# Fitting a Small Helical Binder to a Cupredoxin-like Protein

The target is an EfeO-type cupredoxin-like domain-containing protein from Pseudomonadota; the sequence shown may be one domain of it. The binder is a 67-residue minibinder.

Target sequence: MKSILIFLLLSLFSFQAYAGPGADIGKVGEAKDVQKVIRVQMYDNYFKPTSYKIKAGQTVKFIVENKGQFVHEFNIGTEPQHLKHQPEMAEMTMMGILYPEYIDKDKMMEMAKMNPSMKHSHGNSLLLEPGEKGELIWQFSDNQEILVACNVPGHYEDGMVNEVTIR

Starting binder sequence: MEEALERARELARELVDEASAQEFPAILAAAILQEFPGIDDRSFSKVIKEGRGEFKRLKREREAARR

In silico complex, binder last:
Amino acid sequence: MKSILIFLLLSLFSFQAYAGPGADIGKVGEAKDVQKVIRVQMYDNYFKPTSYKIKAGQTVKFIVENKGQFVHEFNIGTEPQHLKHQPEMAEMTMMGILYPEYIDKDKMMEMAKMNPSMKHSHGNSLLLEPGEKGELIWQFSDNQEILVACNVPGHYEDGMVNEVTIR
Amino acid sequence: MEEALERARELARELVDEASAQEFPAILAAAILQEFPGIDDRSFSKVIKEGRGEFKRLKREREAARR
């Protein structure tokens, strides 16, 4: 009978460890809830500003402009999320969708229709050609491991990744 | 985790002369996810950092040897 009791305790101990805020980075925010606006410039291969100070639960509007000569991404995620995204970005390059200086947007749209998992925009990122501007509204969680990064092949390794301080 | 760390170092050795610094990170990440599908996020990040570090070290050694 002791084995049954130990088994039950193990089951209770493993109960829905989903409660942690681990990889949860927040959600798409609504314009009416915006509490802070941050203007971001992307250059080859860095961001300005280089750090971001945000309150847990805060809804932030990012106004992002690519001022460089290469395609860049503004992506909100944890380091593992960025690293897992990089093979997806490399695949877009191999498929003739993503080039150093432009995006074949017709081909990207066609692939997104045929394979929804290849859809780049999930509300937490912008992928911009030189000279393009975009907006992203994000309601941050309390996750302390969030980074902003560019996952265009090679750019993360060049240091195009910056801390987000959540308080 | 030790198996994935060694695999990352092995890939770096195998590909240092075949892949560019821009190509290797994605190849490494794809291989680790495919071969170790249950890997947790913290372990994955550590493994990728190890593989990238080894690749860079080997590239530097190759460059130094050509002088």

## The site

The binder was modelled against a mostly helical patch of the target. One target helix supplied Glu79, Pro80, Leu83, Lys84, Gln86, Pro87 and Ala90. Beside it lay the loop residues Pro153 and Gly154, followed by Tyr156, Glu157 and Asp158. The patch therefore mixes greasy surface with charges of both signs.

The binder met it with two helices and a loop. Gln22, in the loop before helix 2, rested against target Gly154. In helix 2, Ala29 and Ala30 lay on target Pro87, and Leu33 lay along target Lys84. In helix 3, Phe44 touched target Pro80, Leu83 and Lys84, while Ile48 touched Leu83. Three binder residues formed salt bridges: Asp41 with target Lys84, Lys49 with target Glu79, and Arg52 with target Glu157.

All structures and outcomes here were computed, and no laboratory measurement of affinity supports them. Each trial began from the working design, meaning the best predicted so far. A change entered the working design only if it was predicted to improve on it.

## Pro25 and Phe44

Trial 1 made the mutation Pro25→Lys in the binder, which was predicted to weaken binding to the target greatly. The working design stayed as it was. Pro25, near the start of helix 2, had made only light contact with target Gln86 and Glu157. A lysine might have been expected to attract Glu157, but the model settled on no reliable placement for it. One possible reason is the loss of proline's rigid ring, which restrains the backbone.

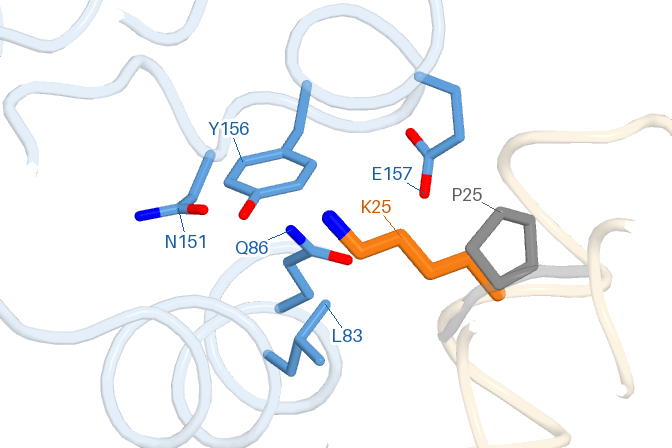
Close-up of Pro25→Lys, with the old side chain in gray, the new one in orange and target residues, including Gln86, Tyr156 and Glu157, in blue. Only one of the repeated predictions is pictured each time, with dashes for its possible hydrogen bonds; the text follows the consensus of the predictions, so the two can differ.

Trial 2 made the mutation Phe44→Leu. This variant was predicted to bind far more weakly than the working design, and it was set aside. Phe44, in helix 3, had covered target Pro80, Leu83 and Lys84. Leucine is also nonpolar, but it is smaller and lacks the flat aromatic ring. It probably filled this surface less well, though its own contacts could not be read with confidence.

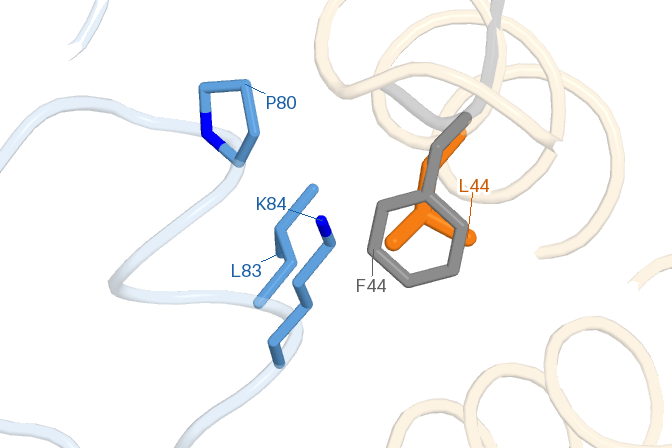
Close-up of Phe44→Leu beside target Pro80, Leu83 and Lys84.

Trial 3 returned to the start of helix 2 with Pro25→Val. On this target the change was a probable impairment, and a large one, so proline was retained. Valine carries no charge, so charge alone cannot account for the predicted losses at this position. Both replacements did remove the proline ring, which fits the idea that the backbone restraint matters. The light contacts with target Gln86 and Glu157 offer no fuller explanation.

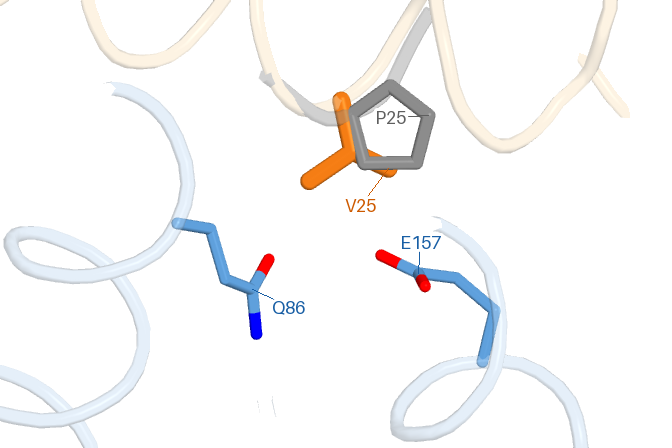
Close-up of Pro25→Val beside target Gln86 and Glu157.

## The facing sides of helices 2 and 3

Trial 4 combined three mutations: Leu33→Trp in helix 2, and Ser45→Arg and Ile48→Val in helix 3. In this binder, the set was predicted to reduce binding greatly, and none of it was kept. Leu33 had lain against target Lys84 and Ile48 against target Leu83, while Ser45 had only grazed Glu79, Pro80 and Leu83. The set altered size at all three positions and added a charge at one. No new contact was reliably placed, and the trial cannot say which mutation did the harm.

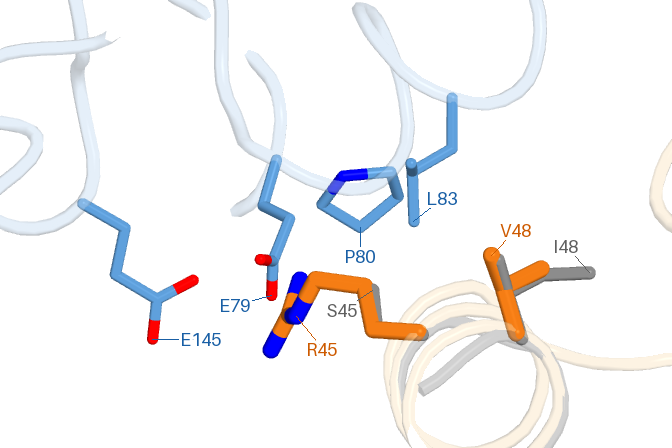
Close-up of Ser45→Arg and Ile48→Val beside target Glu79, Pro80, Leu83 and Glu145.

Trial 5 tested Ser45→Arg alone. Predicted binding after this mutation was much worse than that of the working design, which kept its serine. Target Glu79 could in principle have paired with the new positive charge, yet no dependable contact emerged. A likely reason is that arginine was too long and too polar for a spot also bordered by target Pro80 and Leu83.

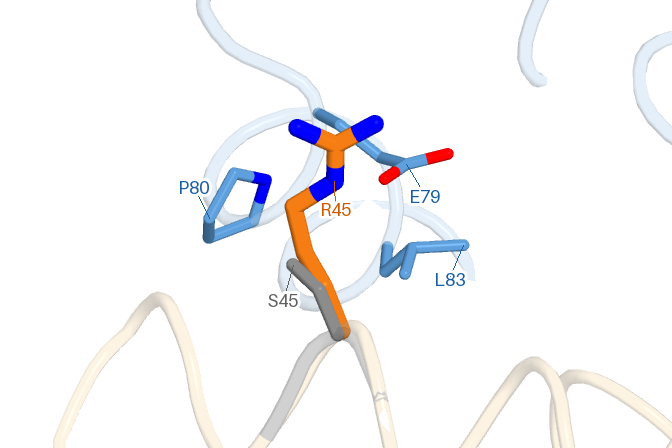
Close-up of Ser45→Arg beside target Glu79, Pro80 and Leu83.

Trial 6 made the mutation Phe44→Tyr. Against the target, it was expected to make for a much worse binder, and phenylalanine remained. Tyrosine keeps the aromatic ring and adds a single hydroxyl group. Phe44 had sat among target Pro80, Leu83 and Lys84, so the added polarity and bulk were probably unwelcome there. The model did not place the tyrosine firmly enough to show more.

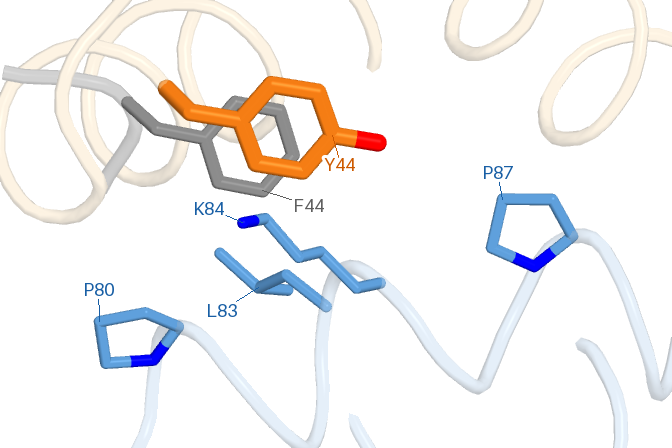
Close-up of Phe44→Tyr beside target Pro80, Leu83, Lys84 and Pro87.

Trial 7 made the mutation Ala30→Glu in helix 2. It was predicted to weaken binding to the target, by a clear but not extreme margin, and was not carried forward. The small methyl group of Ala30 had rested on target Pro87. Glutamate is larger and negatively charged, and a proline side chain offers no charge to answer it. That mismatch is the probable cause, although the new side chain had no trustworthy position.

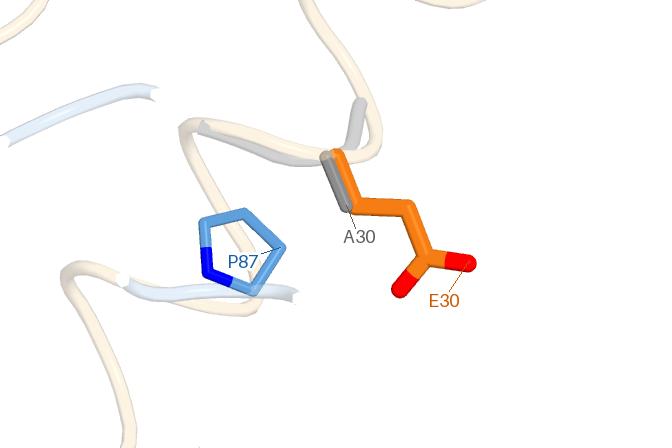
Close-up of Ala30→Glu beside target Pro87.

## The loop before helix 2 and the charged positions of helix 3

Trial 8 made the mutation Ala21→Arg in the loop before helix 2. The variant was predicted to show stronger binding than the working design, so Arg21 became part of it. Neither the old alanine nor the new arginine held a steady contact with the target. The mutation added a positive charge, but the contacts do not explain the predicted gain.

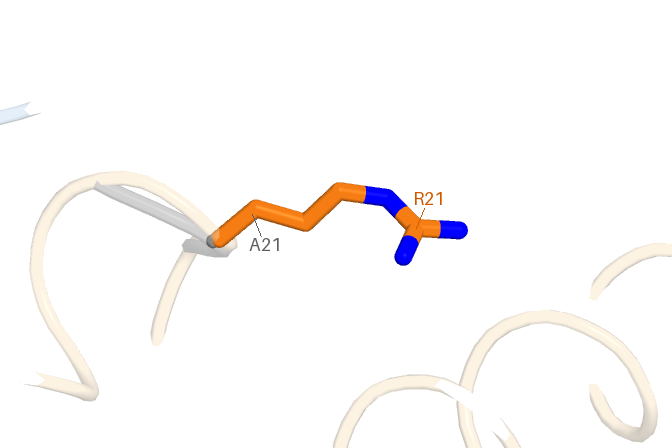
Close-up of Ala21→Arg, where no target residue is close enough to be drawn.

Trial 9 combined Gln22→Arg in the loop with Phe44→Tyr and Lys49→Leu in helix 3. On this target the set was a probable and severe impairment, and the design with Arg21 stood unchanged. Gln22 had touched target Gly154, Phe44 had covered Pro80, Leu83 and Lys84, and Lys49 had paired with Glu79. Leucine has no charge with which to keep that last pairing. Phe44→Tyr had already been predicted to be very costly by itself, but the shares of the other two cannot be separated.

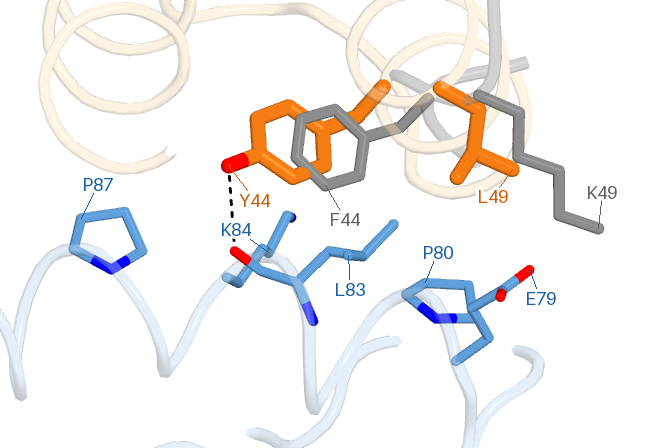
Close-up of Phe44→Tyr and Lys49→Leu beside target Glu79, Pro80, Leu83, Lys84 and Pro87.

Trial 10 made the mutation Arg52→Gly in helix 3. In this binder, it was predicted to reduce binding, and Arg52 was kept. The arginine had formed a salt bridge with target Glu157; glycine has no side chain and made no steady contact. The modelled pose also shifted, and Phe44 lost its touch on target Pro80. The missing charge pair probably accounts for at least part of the decline.

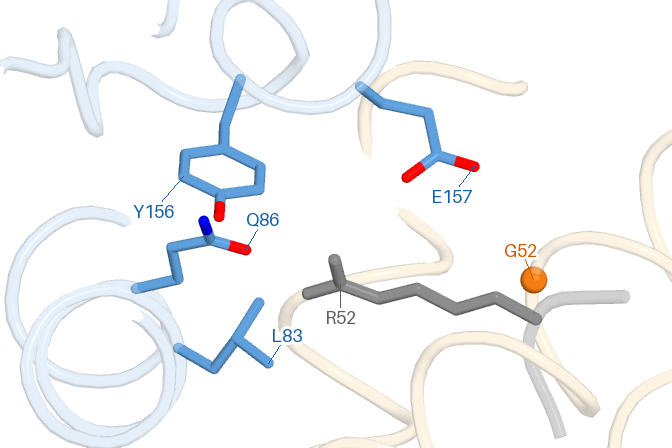
Close-up of Arg52→Gly beside target Leu83, Gln86, Tyr156 and Glu157.

## The centre and its neighbours

Trial 11 made the mutation Phe44→Tyr by itself, now in the design carrying Arg21. Predicted binding was again much worse than that of the working design, and Phe44 stayed. The phenylalanine still faced target Pro80, Leu83 and Lys84, and the tyrosine still had no reliable placement. The new loop arginine had evidently not made the extra hydroxyl group any more acceptable to the model.

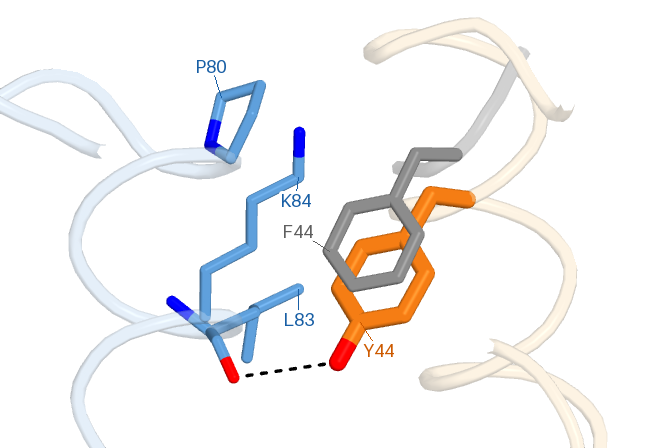
Close-up of Phe44→Tyr beside target Pro80, Leu83 and Lys84.

Trial 12 made the mutation Leu33→Phe in helix 2. Against the target, it was expected to make for a much worse binder, and leucine was retained. Leu33 had lain against the target's Lys84. Phenylalanine is nonpolar too, so greasiness alone was not enough; its bulkier, flat ring probably did not suit the space that leucine had occupied.

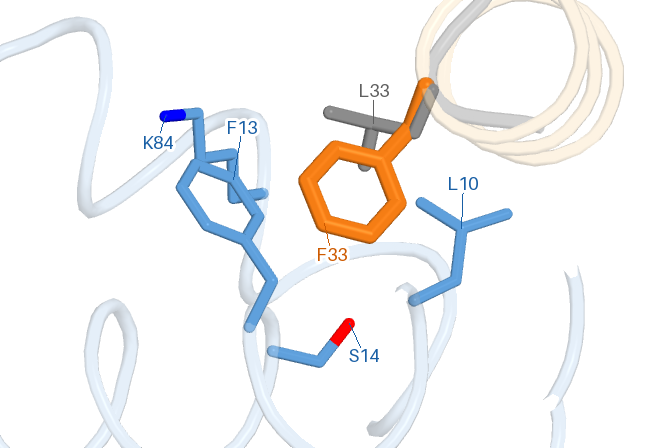
Close-up of Leu33→Phe beside target Leu10, Phe13, Ser14 and Lys84.

Trial 13 combined Ala29→Val and Glu35→Trp in helix 2 with Arg52→Phe in helix 3. Together they were predicted to weaken binding to the target greatly, and all three were dropped. Ala29 had rested on target Pro87, Glu35 had no steady contact, and Arg52 had paired with target Glu157. Phenylalanine cannot replace that charge, which may explain some of the loss. The effects of the other two mutations remain unknown.

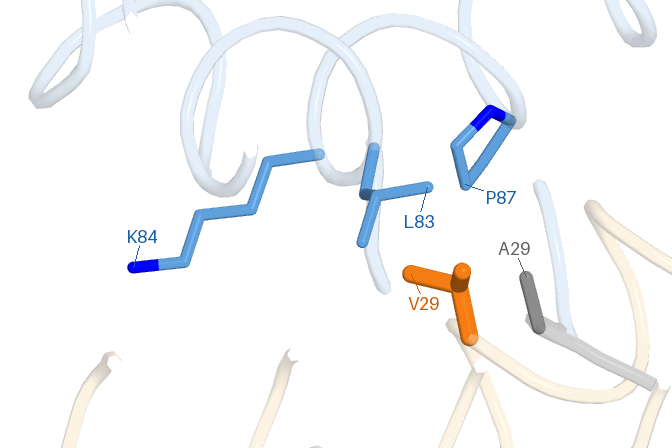
Close-up of Ala29→Val beside target Leu83, Lys84 and Pro87.

Trial 14 made the mutation Pro25→Lys, this time alongside Arg21. The variant was predicted to show far weaker binding than the working design, so Pro25 remained. As before, a residue with only slight contact to target Gln86 and Glu157 proved costly to replace in the model. Loss of the rigid ring is still a reasonable inference, but the contacts do not establish it.

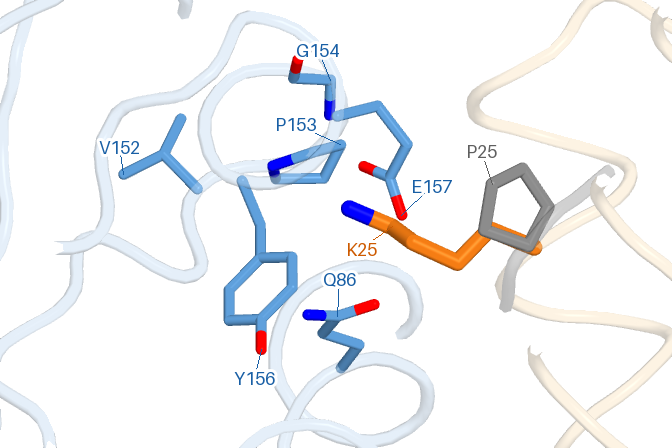
Close-up of Pro25→Lys beside target Gln86, Val152, Pro153, Gly154, Tyr156 and Glu157.

Trial 15 made the mutation Asp41→Glu in helix 3. On this target it was a probable impairment, again a large one, and aspartate was kept. Asp41 had touched target Pro80 and formed a salt bridge with target Lys84. Glutamate carries the same negative charge on a longer side chain. Charge was therefore not the whole requirement, and the extra length probably disturbed a close fit.

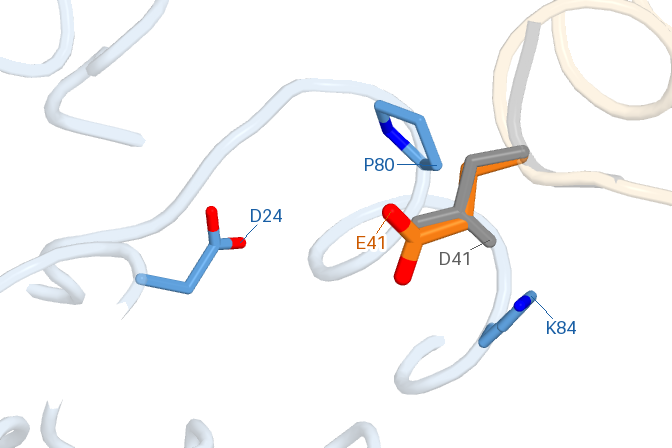
Close-up of Asp41→Glu beside target Asp24, Pro80 and Lys84.

Trial 16 made the mutation Ser45→Val in helix 3. In this binder, it was predicted to boost binding greatly, and Val45 joined Arg21 in the working design. Serine had only brushed target Glu79, Pro80 and Leu83, whereas valine made firm contact with all three. Its compact, nonpolar side chain probably suited Pro80 and Leu83 better than serine's hydroxyl. The pose shifted as well: Arg52 settled more closely against target Glu157, while Phe44 gave up its contact with Pro80.

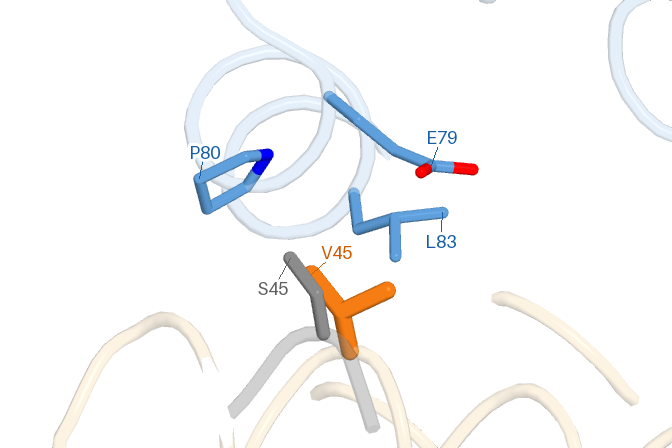
Close-up of Ser45→Val beside target Glu79, Pro80 and Leu83.

Trial 17 made the mutation Phe44→His. Predicted binding after this mutation was much worse than that of the working design, and phenylalanine stayed once more. In the current pose, Phe44 touched target Leu83 and Lys84. The histidine lay against target Pro87 instead, in a different overall pose. Histidine is aromatic but more polar than phenylalanine, which probably made it a poor substitute beside Leu83.

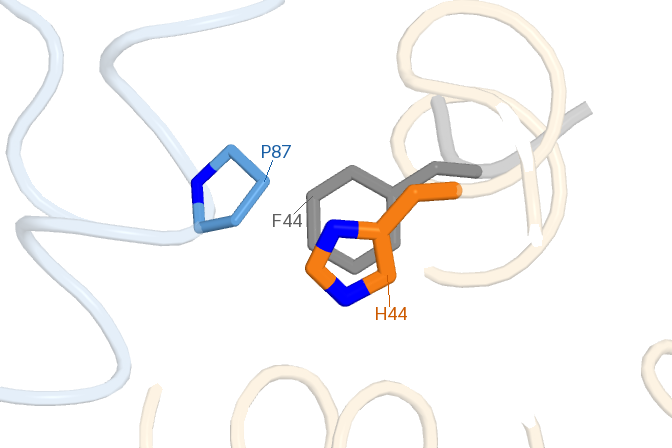
Close-up of Phe44→His beside target Pro87.

## The loop contacts and the binder's periphery

Trial 18 combined Ala19→Ile in the loop before helix 2, Ala26→Gly in helix 2, and Arg67→Gln at the binder's last residue. Against the target, the set was expected to make for a better binder, and all three entered the working design. Positions 19 and 67 had no steady target contact before or after, and position 26 kept only a light touch on target Gln86, Pro87 and Ala90. The pose shifted, however. Arg21 gained a salt bridge with target Asp158 and Gln22 reached target Pro153, while the binder's Lys56 lost its salt bridge with target Glu157. The new charge pair may have helped, but the predicted gain cannot be assigned to any one mutation.

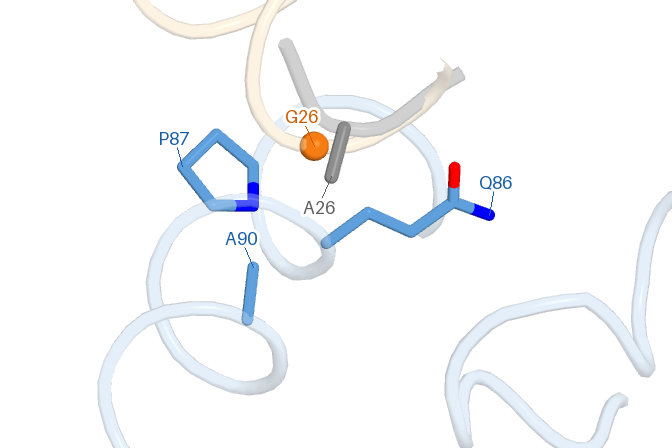
Close-up of Ala26→Gly beside target Gln86, Pro87 and Ala90.

Trial 19 made the mutation Arg21→Leu. It was predicted to weaken binding to the target, and Arg21 was kept. In the current pose the arginine had been paired with target Asp158; the uncharged leucine made no steady contact, and the pose shifted. Loss of that salt bridge is the likeliest reason for the decline.

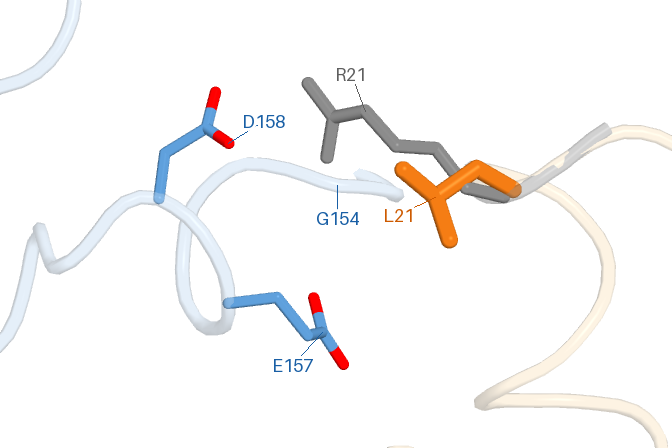
Close-up of Arg21→Leu beside target Gly154, Glu157 and Asp158.

## The final design

The best design overall was the one reached in trial 18. It carried Ala19→Ile, Ala21→Arg, Ala26→Gly, Ser45→Val and Arg67→Gln, and its predicted binding was much stronger than that of the starting binder.

Final binder sequence: MEEALERARELARELVDEISRQEFPGILAAAILQEFPGIDDRSFVKVIKEGRGEFKRLKREREAARQ

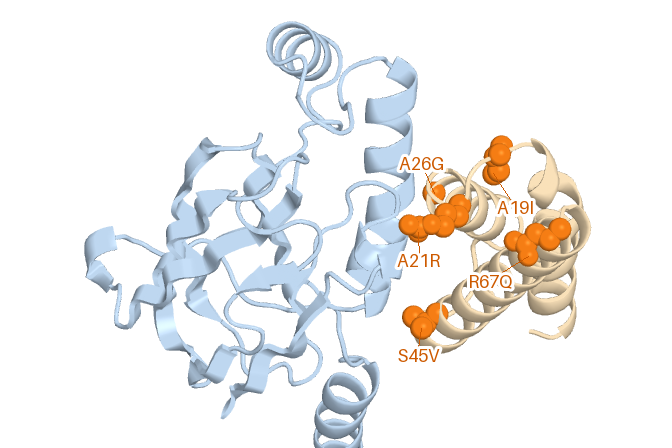
The whole final complex, with the target in pale blue, the binder in pale orange and the side chains that differ from the start as orange spheres.

## What this target wants from a binder

The predictions favor a nonpolar centre on helix 3, facing target Pro80, Leu83 and Lys84. Position 44 called for phenylalanine: leucine, tyrosine and histidine were all predicted to be much worse, so both the aromatic ring and its freedom from polar groups seem to count. Position 45 favored compact, nonpolar valine over serine, and arginine there is best avoided. Ile48 lay on target Leu83, but its replacement was tried only in company, so its own importance is unsettled.

Around that centre, the predictions favor well-matched charges. Aspartate at position 41 suited target Lys84, and the longer glutamate did not. Arginine at position 52 answered target Glu157, and its loss to glycine was predicted to cost binding. Arginine at position 21 was favored twice, and in the final pose it met target Asp158. Lys49 paired with target Glu79, though its value was never tested alone.

Helix 2 appears to need modest side chains. Leucine at position 33 was preferred to phenylalanine, and tryptophan fared badly there as part of a set. Small alanines at positions 29 and 30 lay on target Pro87; glutamate at 30 was unfavorable, while valine at 29 was tried only in a losing combination. Pro25 is best left alone, even though its contacts do not show why. The mutations at positions 19, 26 and 67 are supported only as a group.

The broader lesson is to match shape as well as chemical type. Here, the right charge on a longer side chain, or a greasy group of the wrong size, was often predicted to be no substitute for a close fit.